# Nanobody mutations against an alphaproteobacterial metal-binding protein

The target is a metal-binding protein from Alphaproteobacteria, or possibly one domain of it: MAKENPPVLGERAPTEVLVCVKCLRGLEAPEDGDRPGRKLYNALIQREMPEGVTIRPMECLQNCDSGCSVAIRGGDARWTYVYGNFLEGSHPDMLAEGIALYHDTQDGLIPWRARPEHFKRNCIARIPPINGKEACTHG

The starting nanobody, numbered sequentially along its chain: EVQLVESGGGLVQPGGSLRLSCVGSGRLFSAFVIGWYRQAPGQEPEFLARILRGGFRFYADSVKGRFTISRDLAKSTVYLQMDYLKPEDTAVYYCNAVDERGDDEAWGQGTQVTVSS

All structures and binding outcomes here are computed predictions, untested by experiment.

## The CDR2 aromatics and CDR1

Is F56Y together with G102Q harmful or helpful?

Result: Harmful, the prediction suggests. The binder's Phe56 lies against target Glu48, Met49, Pro50 and Ala100, while its Gly102 only grazes target Arg113. The variant has no reliable pose. Tyrosine's hydroxyl may fit poorly here, but the mutations cannot be judged separately.

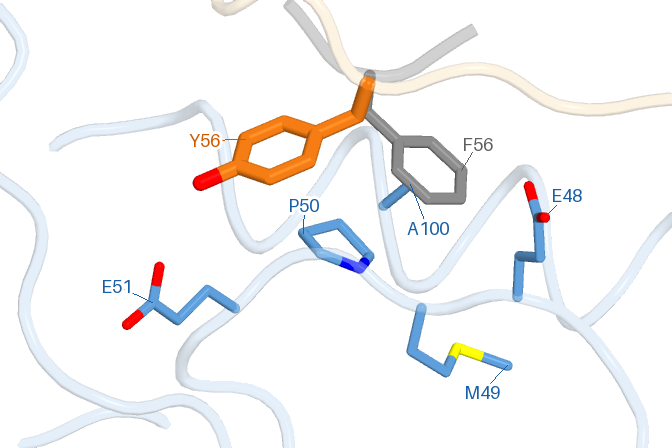
F56Y near target Glu48, Met49, Pro50 and Ala100, with the old side chain gray, the new one orange and the target's residues blue. These views use one predicted model apiece and draw its polar contacts as dashes; the description keeps to bonds found in a majority of the models.

What happens to affinity when F58S enters the binder?

Result: Predicted affinity falls. The binder's Phe58 covers target Glu97, Ala100 and Leu101, and with serine the complex becomes uncertain. This starting pose probably depends on the surface the ring buries.

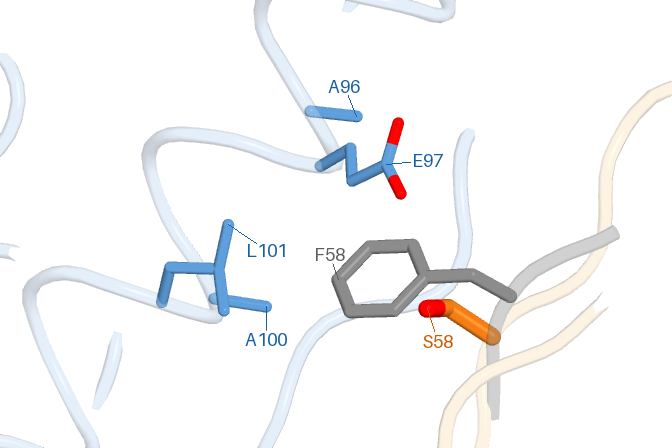
F58S beside target Ala96, Glu97, Ala100 and Leu101.

Does A31L with F58N strengthen, weaken or preserve binding?

Result: Weakens it, by this estimate. The binder's Ala31 has no lasting target contact, and Phe58 again gives way to a smaller polar residue. No dependable pose emerges. Losing the ring could explain this, though Leu31 may contribute.

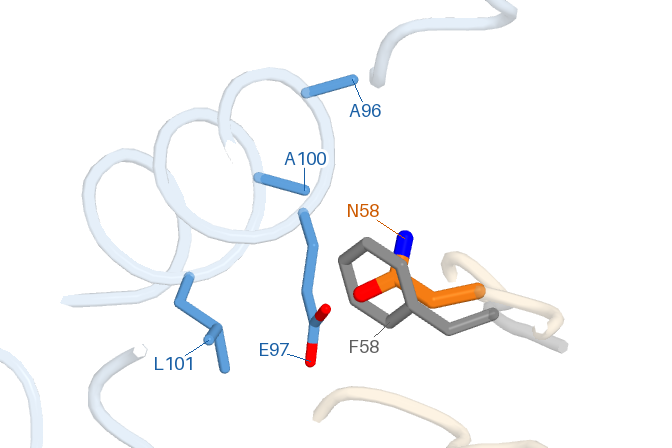
F58N beside target Ala96, Glu97, Ala100 and Leu101.

Does S30D reduce binding?

Result: No, it greatly increases predicted binding, and this variant becomes the template, the best design so far and the base for further mutations. In CDR1, Ser30 just brushes target Pro6, while Asp30 has no consistent contact.

The benefit seems indirect. The pose shifts, bringing the binder's Phe32 onto target Leu101, Asp104 and Thr105, while its Leu52 comes off Asp104 and its Phe56 off Ala100. The contacts do not reveal why aspartate causes the move.

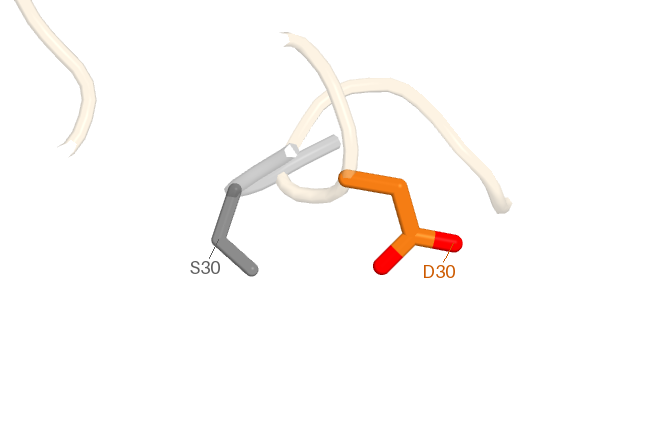
S30D, with the old binder laid onto the new pose and no target residue close enough to draw.

## CDR2 along the target's helix

Is the G54D, D103Y variant a worse binder than the template?

Result: Yes, it is predicted to be much worse. The binder's Gly54 makes a backbone hydrogen bond to target Asp104. Asp54 gives that up and forms a salt bridge with target Arg12, but also brings its negative charge close to Asp104. In CDR3, position 103 goes from skimming target Arg113 to a backbone hydrogen bond with it. The lost bond and repulsion at 54 plausibly outweigh the gains, though neither mutation is tested alone.

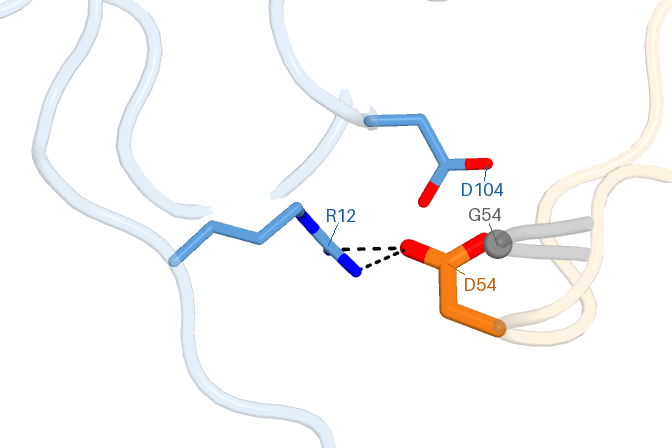
G54D with target Arg12 and Asp104.

Is L52W with F58H harmful or helpful?

Result: Very harmful, going by the model. The binder's Leu52 sits against target Ala100 and Leu101, and its Phe58 now rests on Ala96, Glu97 and Ala100. The variant cannot be placed with confidence. Tryptophan may be too large for leucine's spot, although the more polar histidine could share the blame.

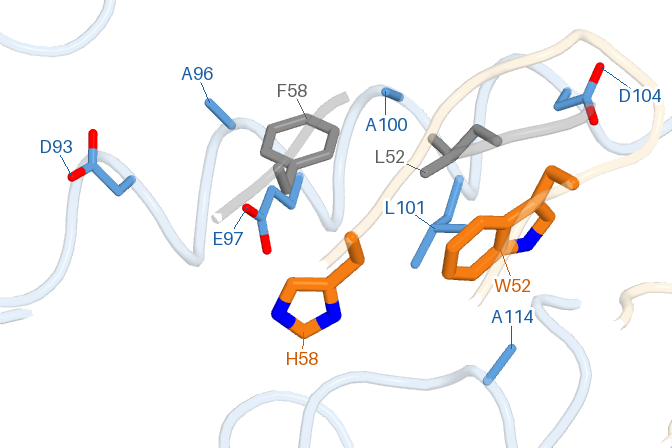
L52W and F58H near target Ala96, Glu97, Ala100, Leu101 and Asp104.

What happens to affinity when F58S is made in the template carrying Asp30?

Result: Predicted affinity rises, and Ser58 is carried forward. Serine replaces the ring's packing with a hydrogen bond to target Glu97. The binder's Phe56 leaves target Glu48 and Met49 for Ala96, Glu97 and Ala100, the patch Phe58 vacates, while its Arg50 loses some packing against Glu97.

The same mutation hurts the starting design. A likely reading is that the shifted pose, supported by Phe32, lets Phe56 take over its neighbor's job.

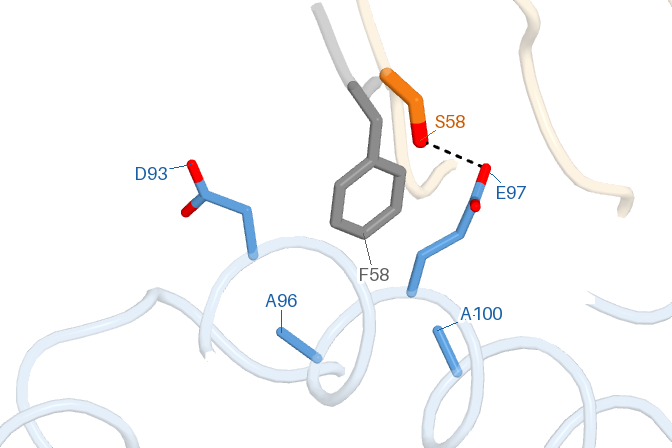
F58S near target Asp93, Ala96, Glu97 and Ala100.

## Around CDR1, CDR3 and the charged contacts

By the best estimate, does A31M with G102T strengthen, weaken or preserve binding?

Result: Weakens it, in the model. Neither alanine nor methionine at binder position 31 holds a target contact, and Thr102 loses the backbone hydrogen bond that Gly102 makes to target Arg113 in this template.

The pose also moves. The binder's Arg57 gains a salt bridge with target Glu48 and its Asp103 leans on Arg113, but Phe32 lifts off target Leu101, Asp104 and Thr105. That lost packing may be the main cost, whichever mutation drives it.

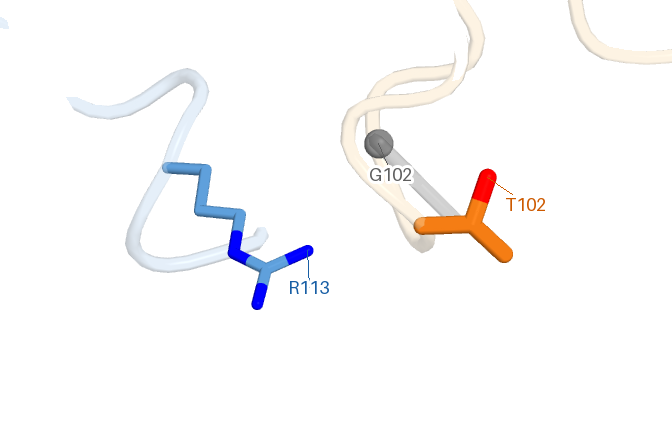
G102T near target Arg113, with the old binder laid onto the new pose.

Does R53I reduce binding?

Result: Yes, predicted binding drops sharply. The binder's Arg53 lies along target Leu9, close to the like charge of Arg12. Isoleucine would remove that repulsion, yet no trustworthy pose results. Arginine's reach, or its charge near target Asp104, may matter more.

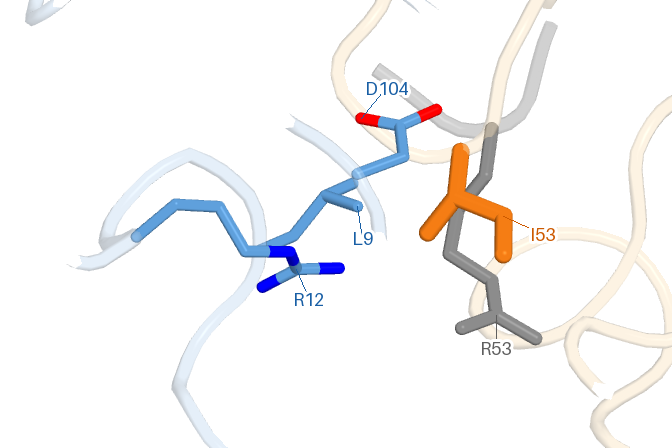
R53I near target Leu9, Arg12 and Asp104.

Is the R50W, F56H variant a worse binder than the template?

Result: Yes, far worse by prediction. The binder's Arg50 forms a salt bridge with target Glu97 and a hydrogen bond to the backbone of Ala114, while its Phe56 covers Ala96, Glu97 and Ala100. The variant's pose is unresolved. Tryptophan cannot supply the charge and histidine is a less hydrophobic cover, so either could be responsible.

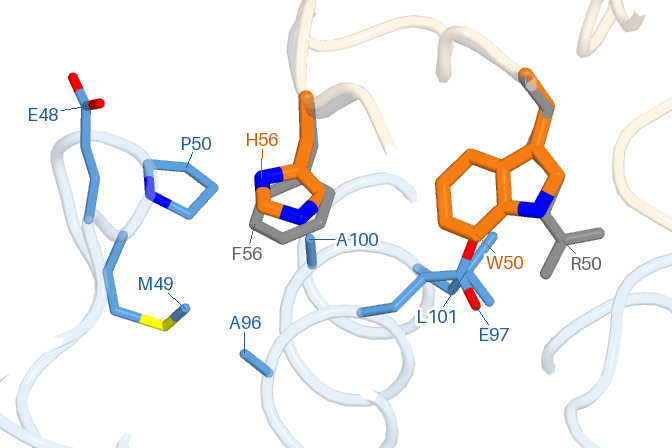
R50W and F56H, laid onto the earlier design's pose, near target residues including Ala96, Glu97, Ala100 and Leu101.

Is L52Y harmful or helpful?

Result: Strongly harmful, by this calculation. The binder's Leu52 nestles against target Ala100 and Leu101, and tyrosine alone is enough to leave the pose uncertain. As with tryptophan, this suggests a site suited to a compact aliphatic side chain.

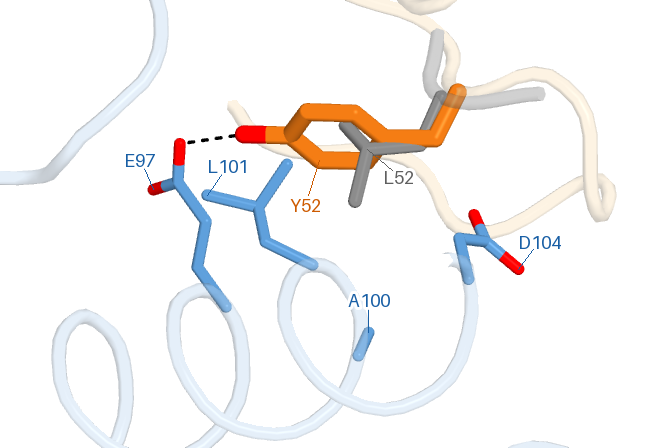
L52Y near target Glu97, Ala100, Leu101 and Asp104.

What happens to affinity when R50Q and R101Q are introduced?

Result: Computed affinity falls steeply. The binder's Gln50 hydrogen-bonds to target Glu97 but loses arginine's salt bridge and its bond to the Ala114 backbone. In CDR3, Gln101 gives up only a glancing touch on target Pro111. The binder's Glu105 gains packing on target Arg113, and its Arg53 is no longer near Arg12, but these do not compensate. Arg50 looks like the costlier loss, though it is not isolated.

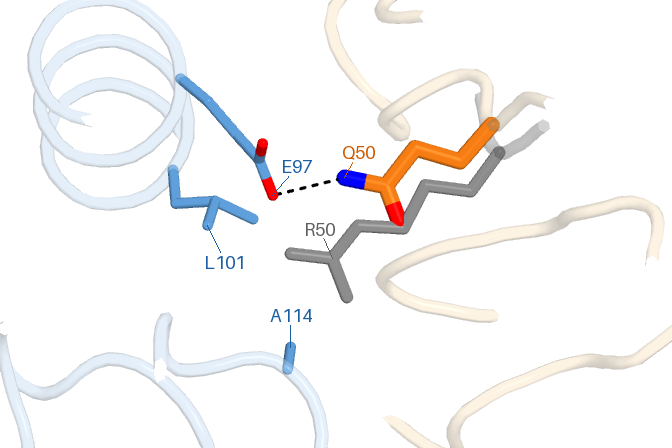
R50Q near target Glu97, Leu101 and Ala114.

## CDR3 and the center of CDR2

Does V98I with D99L strengthen, weaken or preserve binding?

Result: Strengthens it, by this estimate, and both mutations join the template. The binder's Val98 rests on target Arg113, and the longer isoleucine reaches Ala114 too. Leu99 lightly touches target Pro111, where Asp99 has no stable contact, and the binder's Glu105 gains packing on Arg113. Extra nonpolar surface seems to suit this region, with the credit belonging to the pair.

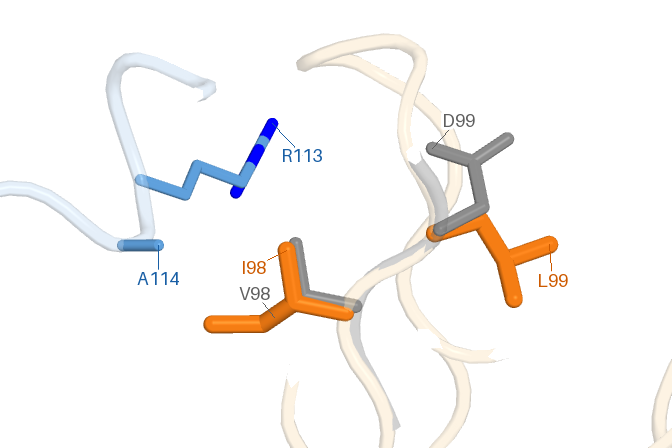
V98I and D99L near target Arg113 and Ala114.

Does L52R with I98F reduce binding?

Result: Yes, by a large predicted margin. The binder's Leu52 now contacts target Glu97, Ala100 and Leu101, and its Ile98 meets Arg113 and Ala114. No convincing pose survives the swap. Both replacements are larger and one is charged, so either could disrupt the fit.

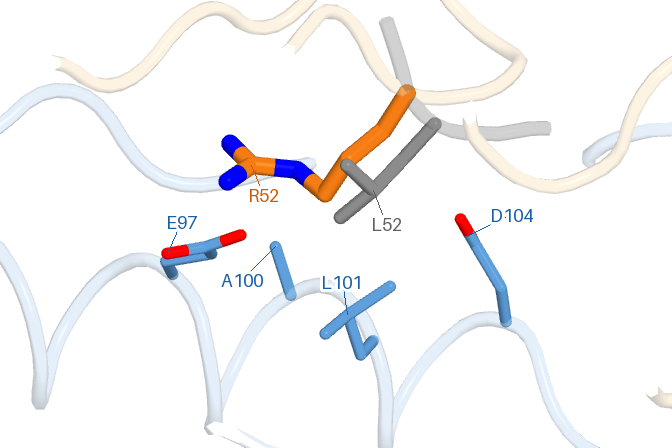
L52R near target Glu97, Ala100, Leu101 and Asp104.

Is the L52R, G55S variant a worse binder than the template?

Result: Yes, it is modelled as much worse. The binder's Arg52 keeps contact with target Ala100 and Leu101, leaves Glu97 and forms a salt bridge with Asp104. Neither Gly55 nor Ser55 engages the target steadily. The pose shifts, and the binder's Gly54 loses its backbone hydrogen bond to Asp104. Arginine may displace the loop, or serine may restrict a turn that needs glycine.

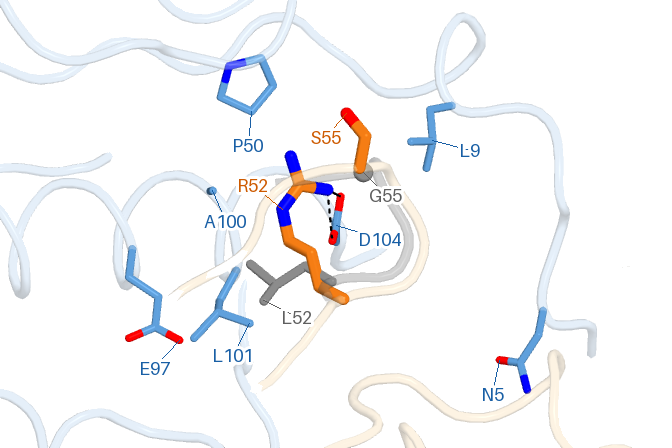
L52R and G55S near target residues including Glu97, Ala100, Leu101 and Asp104.

Is G102Q harmful or helpful?

Result: Neither, as far as the prediction shows, and the template keeps Gly102. Neither residue has a lasting target contact in this design. That hints that F56Y causes the earlier loss when paired with G102Q, although the background differs.

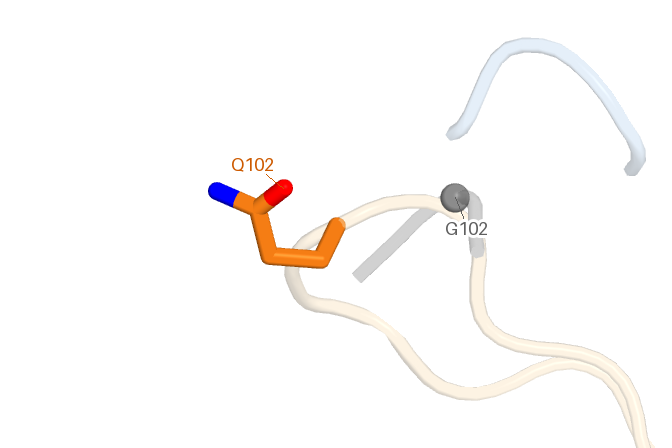
G102Q, with no target residue close enough to draw.

## The whole interface

The best design carries S30D, F58S, V98I and D99L. It has a confidently modelled interface and is predicted to bind far better than the start.

Its sequence: EVQLVESGGGLVQPGGSLRLSCVGSGRLFDAFVIGWYRQAPGQEPEFLARILRGGFRSYADSVKGRFTISRDLAKSTVYLQMDYLKPEDTAVYYCNAILERGDDEAWGQGTQVTVSS

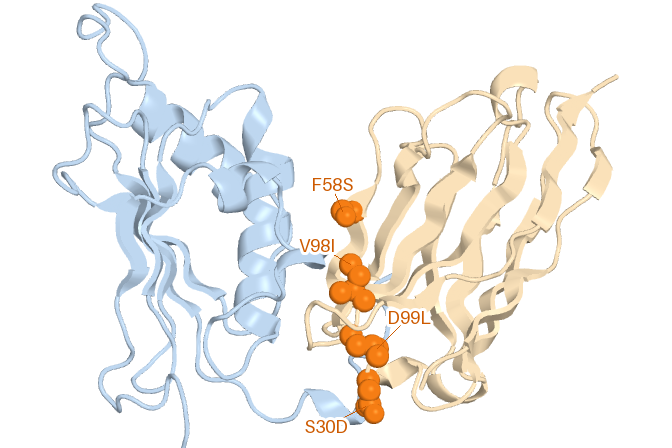
The final complex, with the target pale blue, the binder pale orange and the side chains that differ from the start as orange spheres.

The predictions favor hydrophobic cover over the target's helix from Ala96 to Asp104: an aromatic Phe32, which also reaches target Thr105, Pro111 and Ala114, a compact Leu52, and Phe56. Asp30 appears to help indirectly, through the pose that engages Phe32.

Around that core, they favor a positive Arg50 and a small polar Ser58 at target Glu97, Gly54's backbone at Asp104, and a long Arg53 along Leu9. The framework's Lys64 pairs with target Asp93. At target Arg113, the favored design combines aliphatic Ile98 and nearby Leu99 with salt bridges from the binder's Asp103 and Glu105.

The predictions disfavor larger or charged residues at binder position 52, isoleucine at 53, and removing Phe58 from the starting pose. With less certainty, since these mutations come in pairs, they also argue against neutralizing Arg50, making Phe56 more polar, or placing an acid at 54 beside the target's Asp104.